Interviewer: The target is bacterial ribosome-binding factor A: MGRASEKRMARVSSLIQRTLSELISDELSDPRIGIFSITGVQMSPDLSYADISVAAVGGSESSAGCADVLNSASPLLRNRLRDATDLRIVPRLRFVADRGLDYSDEINKLLADLPEPGDDAGEEGPDD

The starting design is a 94-residue minibinder: QPPPFSYKLEGMNAEEAFNEIKRRVREAGKRFGEKKRAEALIKKLEKRFAKQKGDKKVFVYENLGGKPPDEITFEEILKTLTVLFLIMLRRLNQ

The two are predicted to dock like this:
Amino acid sequence: MGRASEKRMARVSSLIQRTLSELISDELSDPRIGIFSITGVQMSPDLSYADISVAAVGGSESSAGCADVLNSASPLLRNRLRDATDLRIVPRLRFVADRGLDYSDEINKLLADLPEPGDDAGEEGPDD
Amino acid sequence: QPPPFSYKLEGMNAEEAFNEIKRRVREAGKRFGEKKRAEALIKKLEKRFAKQKGDKKVFVYENLGGKPPDEITFEEILKTLTVLFLIMLRRLNQ
């Protein structure tokens, strides 16, 4: 297995990211996963494994917990990835917490000083 | 059985992706009767986005962790869309 070109690796990474995001949404309902995003896919040069970076809303500790749950499901997710794609070689999946992204400070800044809940209550009620 | 709640941005440039995020924040504000909070967040995101520039396409997918759609709170939606926004910005700066 030679080295994949930069363009091919980017294409495979994007395919894996999209497909896994949908598979996790469809196959797993474990509440410990929480709210998360896949922030990156790093392929090994021989395409034998993929490091899947995840960021959860609760910060680094929530991201680590999310990664742990996803790693427990990794064999299932790999089999589903095999079925959902036409990849000849389906990488082993390793889920890692995205430690290079600190959402906490940025989220707090963006959500700070919003109006109190219910300030426009009654303007337009829920339809349900 | 209920479909999971998720967001994704595909094949969008920065301005298109940001407009979609704003649209979804407004939808959440309408759904939950929280229009003032939604618009206040949008103003903050616009200020932050004004510092950005780029033509890169983005793909971001947010999973709401198996919660049924009727159990997701307004605060959770705002946090999710804020995270989506920050991930979009990170991708534009790579």

Where do they meet?

Designer: The structures are models and the binding effects are predicted from them, so neither is measured. The binder's second strand runs beside target F36 and the helix bearing target Q17 and S25. Its third helix covers target I35, Y103 and I107, while its second helix meets target L110, L111 and the loop around P115.

Interviewer: What does E34Y/Y61H do?

Designer: Predicted affinity is about the same, so the start remains the current lead. Binder loop residue 34 keeps touching target P117 but loses its hydrogen bond to the target's G118 backbone. In the second strand, residue 61 trades target S21 and E22 for R18.

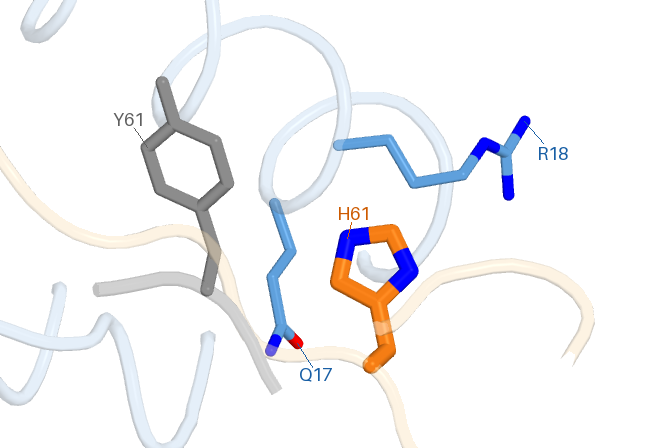
Y61H near target Q17 and R18, with the old binder overlaid on the new pose, the old side chain gray, the new orange and target residues blue. Each close-up shows one of several predicted models, with close polar atoms joined by dashes; the text goes by what most predictions agree on, which may be fewer bonds.

Interviewer: And F5K/E62V?

Designer: This mutant is predicted to bind better and becomes the current lead. Loop residue 5, previously without a steady partner, now rests against target S25. Strand residue 62 only grazes target I35, F36 and S37 either way. Valine may suit the strand better, but neither swap is isolated.

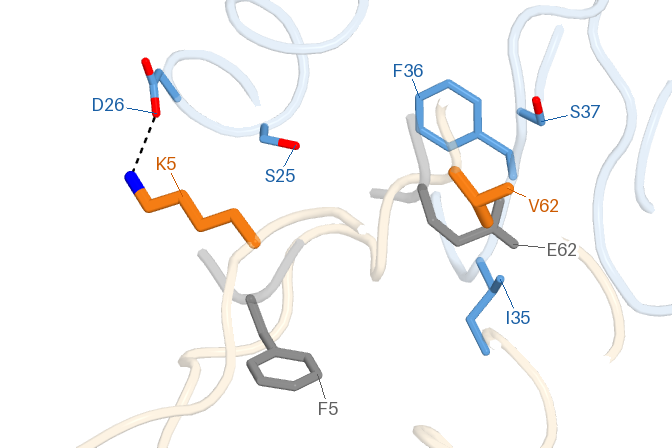
E62V and F5K with target S25, D26, I35, F36 and S37.

Interviewer: What about K5R/F32L?

Designer: Predicted binding is essentially unchanged, and neither swap is kept. Arginine, also long and positive, meets target S25 as lysine does. Position 32, in the binder's first helix, has no lasting target contact with either side chain.

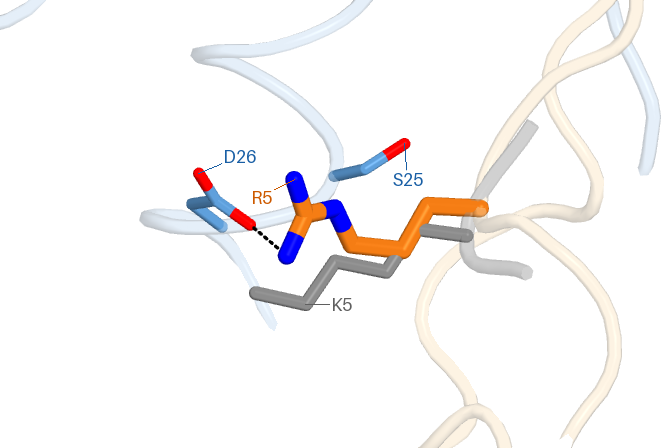
K5R beside target S25 and D26.

Interviewer: How does R37W/V62Q fare?

Designer: It is expected to be a far weaker binder and is dropped. The contacts explain little: tryptophan in the second helix keeps the hydrogen bond to target P115 and touches more of that loop, while residue 62 stays peripheral. Binder L41 does lose target L111, and removing a positive charge near the target's acidic tail may matter.

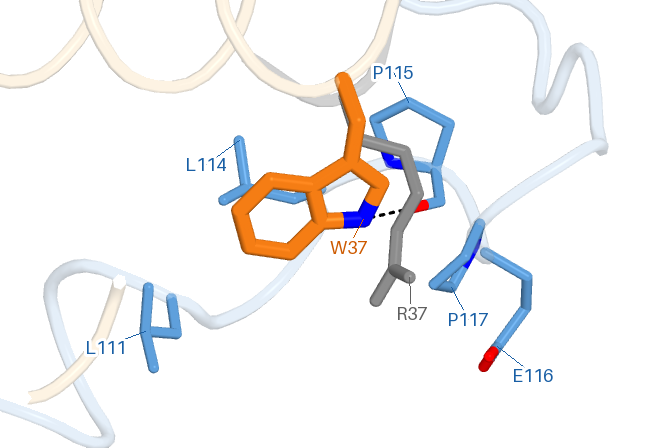
R37W with target L111 and L114 through P117.

Interviewer: And G33L/F59M?

Designer: Predicted affinity holds steady, so the current lead stays. Loop residue 33 only skims the target's tail, before and after. Strand residue 59 leaves target Q17 and R18 for S14, while binder E10 gains a salt bridge to target R18, possibly compensating.

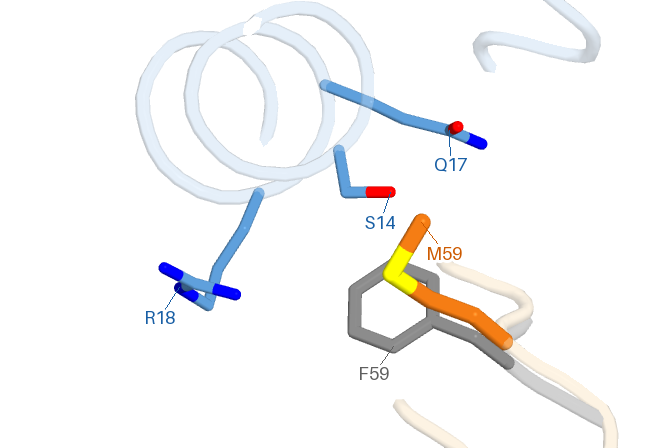
F59M near target S14, Q17 and R18.

Interviewer: What happens with L86I/R90K, in the third helix?

Designer: It is predicted to bind about as well and is not adopted. Isoleucine keeps leucine's contacts with target Y103, E106 and L110, adding I107. Residue 90 gives up target L101 and the salt bridge to target D98, lying against target Y103 instead. That bridge seems dispensable here.

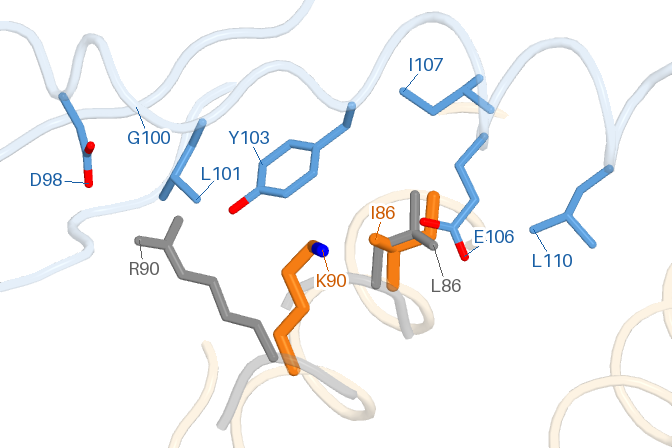
L86I and R90K with target D98, L101, Y103, E106, I107 and L110.

Interviewer: And R37E/V62Y/L64H?

Designer: Predicted affinity decreases sharply, so these are discarded. Residue 37 loses its hydrogen bond to the target's P115 backbone and brings negative charge toward an acidic region, a plausible penalty. However, binder Y62 also settles against target I35 while binder K79 loses it. Loop residue 64 remains marginal.

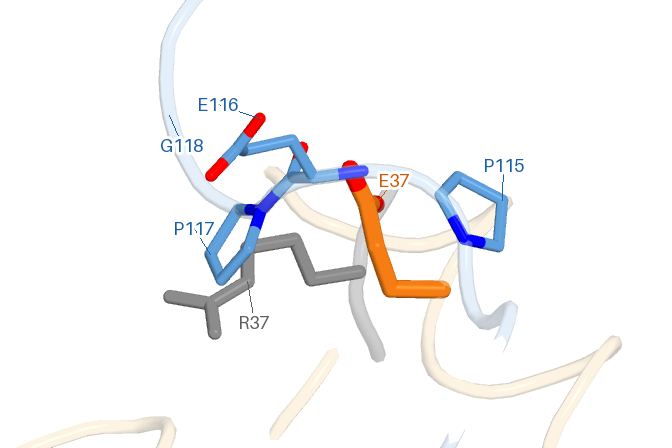
R37E beside target P115 through G118.

Interviewer: What about F32N/L78V/L86M?

Designer: This mutant is predicted to bind worse and is set aside. Residue 86 loses target L110, the smaller residue 78 in the third helix no longer grazes target L114, and binder L41 loses target L111. Residue 32 stays off the interface. Looser hydrophobic packing is a reasonable inference.

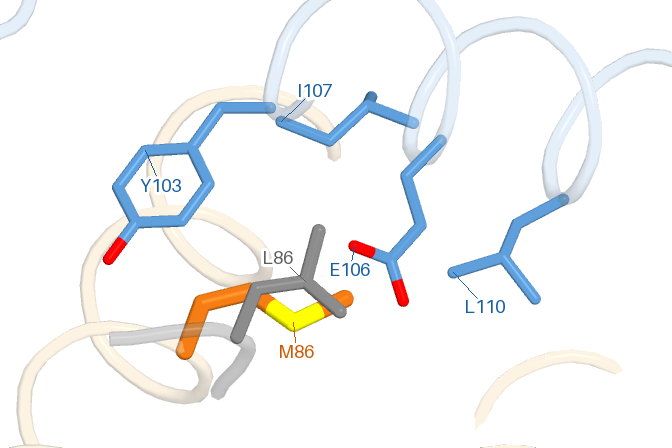
L86M with target Y103, E106, I107 and L110.

Interviewer: And L78P/R90K?

Designer: It is expected to be a weaker binder, so the current lead stands. Residue 90 again loses its bridge to target D98, but that is tolerated alongside L86I. Suspicion therefore falls on proline, which hardly contacts the target but could distort the third helix.

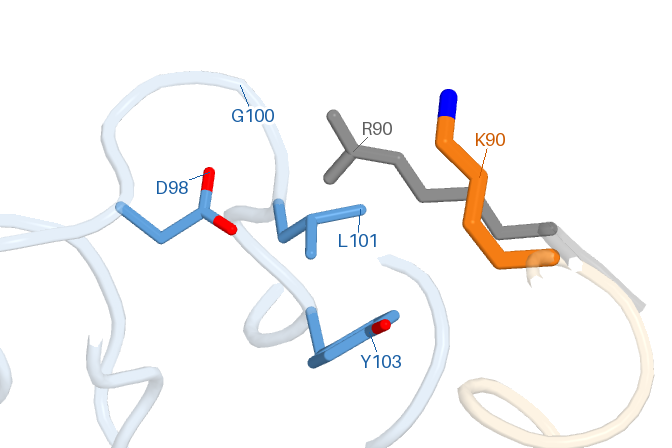
R90K near target D98, G100, L101 and Y103.

Interviewer: How does R37E/N63F/L64F come out?

Designer: It is predicted to bind far worse and is rejected. The model cannot place it reliably, so its contacts are unknown. In the current lead, R37 hydrogen-bonds to target P115 and N63 to target S21, S25 and F36, so two anchors may be disturbed together.

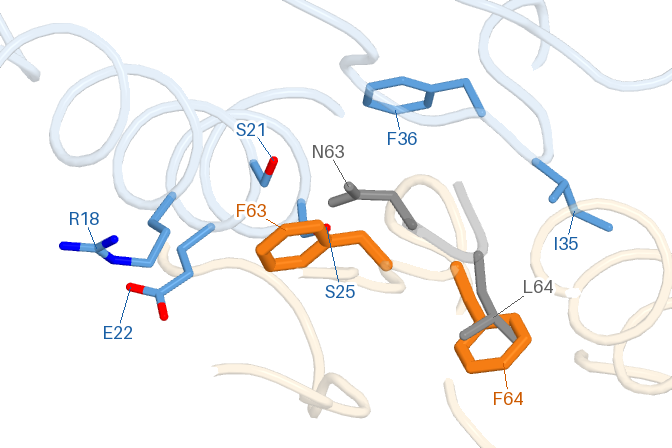
N63F and L64F overlaid on the earlier design's pose, near target S21, S25, I35 and F36.

Interviewer: And L41G/F59Y/K79M?

Designer: Predicted affinity is roughly level, and nothing carries forward. Glycine in the second helix largely gives up target L111 and L114, and residue 59 leaves target Q17 and R18. Third-helix residue 79 keeps target I35 and exchanges V57 for I107. Methionine's hydrophobicity might offset the losses, but the contacts don't settle it.

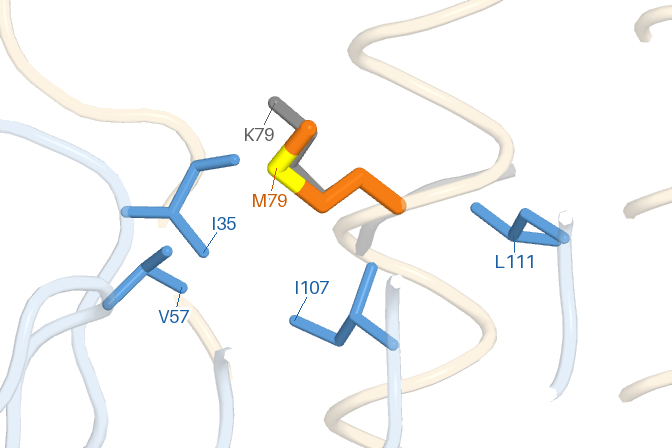
K79M among target I35, V57, I107 and L111.

Interviewer: What does G66A/V83L do?

Designer: Predicted affinity increases, making this the current lead. In the third helix, V83 touches only target I107, whereas leucine also reaches target F36, V57 and Y103, suggesting a better-filled hydrophobic pocket. Loop residue 66 keeps its backbone bond to target I33 and adds contact with target S29, so either swap may contribute.

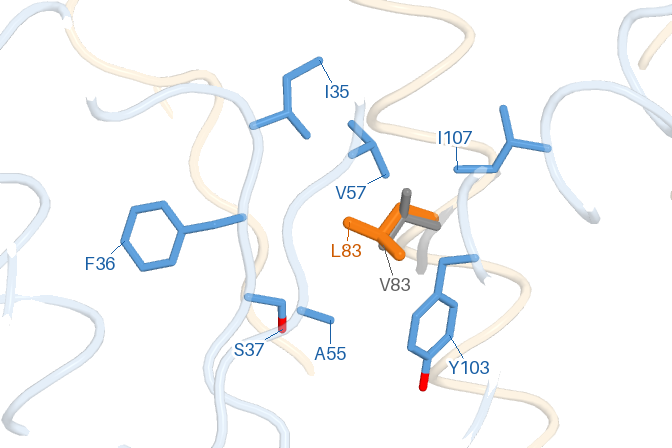
V83L among target F36, V57, Y103 and I107.

Interviewer: And K35R/T80Y?

Designer: That is expected to be a much weaker binder and is not kept. Residue 35, in the second helix, gains salt bridges to target D120 and E123, and third-helix residue 80 still touches target I35. The contacts don't explain the drop, though tyrosine may be too bulky for threonine's place.

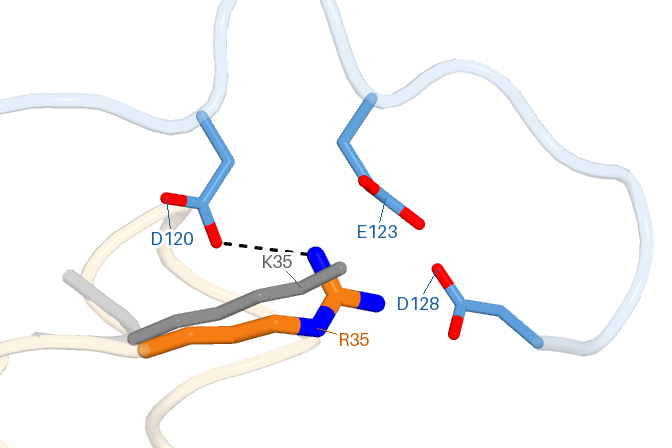
K35R with target D120, E123 and D128.

Interviewer: What about E34K/K35E?

Designer: Predicted binding hardly moves, leaving the current lead in place. The pair loses hydrogen bonds to target G118 and D120, while binder K34 meets target P117 and binder R37 gains a bond to the target's L114 backbone. This edge appears adaptable.

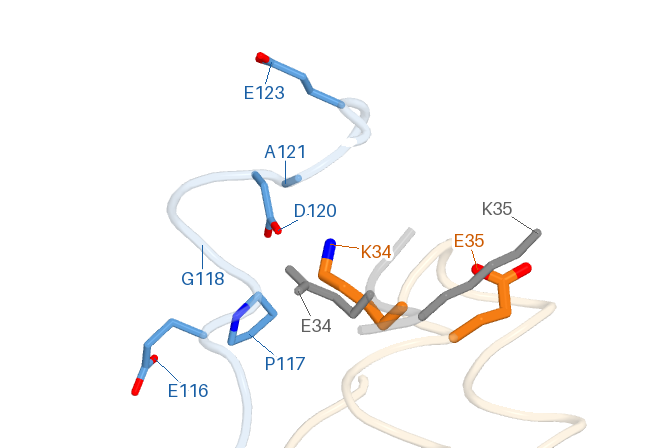
E34K and K35E near target P117, G118, D120 and E123.

Interviewer: And E34K/N63P?

Designer: Predicted affinity decreases, and the mutant is dropped. Proline still touches target S25 and F36 but loses the hydrogen bonds to both, including the backbone pairing with F36. Since E34K is tolerated alongside K35E, the likelier cause is proline, which lacks a backbone NH and suits strands poorly.

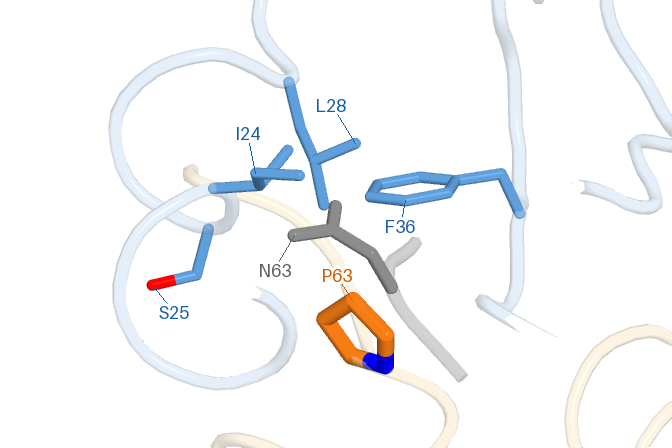
N63P beside target I24, S25, L28 and F36.

Interviewer: How does F59N/E76P/R91K fare?

Designer: It is expected to be a stronger binder and becomes the current lead. The smaller residue 59 withdraws from target Q17 and R18, which binder Y61 now touches. Residue 91 keeps its hydrogen bond to the target's T39 backbone. Residue 76 still only brushes target I35, early in the third helix where proline may fit. No single swap can be credited.

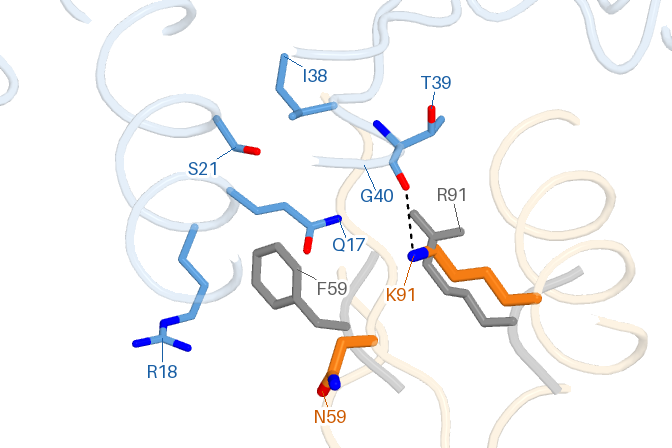
R91K and F59N with target Q17, R18, S21 and T39.

Interviewer: And E34N/R48E?

Designer: It is predicted to bind about equally well and is not retained. Asparagine removes a negative charge near target D120 and keeps the bond to target G118, but second-helix residue 48 loses its salt bridge to target E106. The effects may cancel, or both may be small.

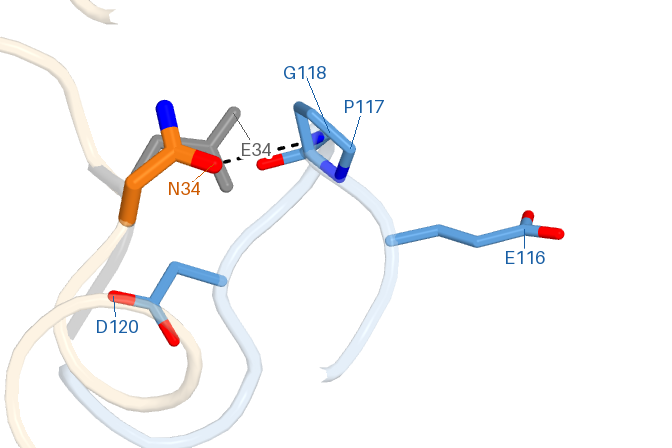
E34N near target E116, P117, G118 and D120.

Interviewer: What about A40L/N63E/L64V?

Designer: This mutant is predicted to bind worse, so the current lead stays. Second-helix residue 40 still touches target P115, residue 63 still pairs with target F36, and residue 64 gains a backbone bond to target S25. Binder K44 trades its bond to target K109 for a salt bridge to target D113. These contacts offer no clear cause.

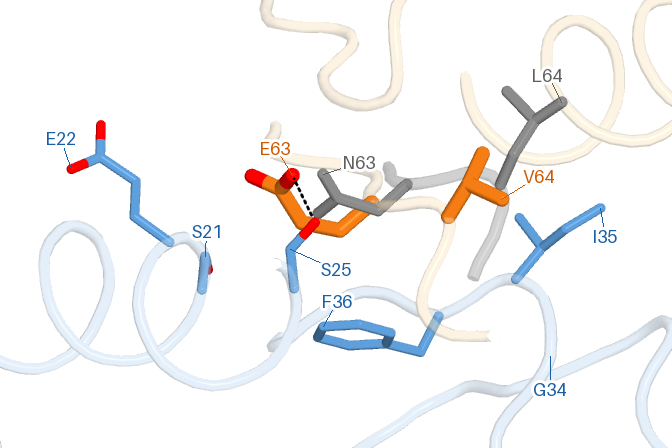
N63E and L64V with target S21, S25, G34, I35 and F36.

Interviewer: Which design is best overall?

Designer: The one combining F5K/E62V, G66A/V83L and F59N/E76P/R91K. It is predicted to bind far better than the start, with a confidently modelled interface: QPPPKSYKLEGMNAEEAFNEIKRRVREAGKRFGEKKRAEALIKKLEKRFAKQKGDKKVNVYVNLGAKPPDEITFEPILKTLTLLFLIMLRKLNQ

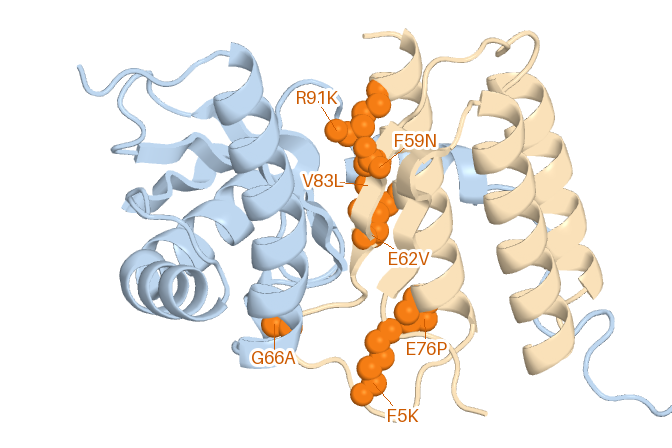
The whole final complex, with the target pale blue, the binder pale orange and side chains differing from the start as orange spheres.

Interviewer: What does this target want from a binder?

Designer: The predictions favor a fitted hydrophobic face against target Y103, I107, L110 and L111, with leucine at binder 83, leucine or isoleucine at 86, and leucine at 78. They favor keeping the small threonine at binder 80 against target I35.

Along the binder's second strand, they favor Y61 against target Q17, R18 and S21, valine at 62, and asparagine at 63, its backbone paired with target F36. They also favor arginine at binder 37 beside target P115: every mutant replacing it is predicted to bind far worse, though each carries other swaps. Binder K44 and K91 add hydrogen bonds to the target backbone, while binder positions 34, 59 and 90 appear more permissive.

Because the swaps come in groups, the cautions are inferences. The predictions argue against glutamate or tryptophan at binder 37, proline at 63 or 78, and a bulky aromatic at 80, and they suggest that extra salt bridges to the target's tail are no guarantee of improvement.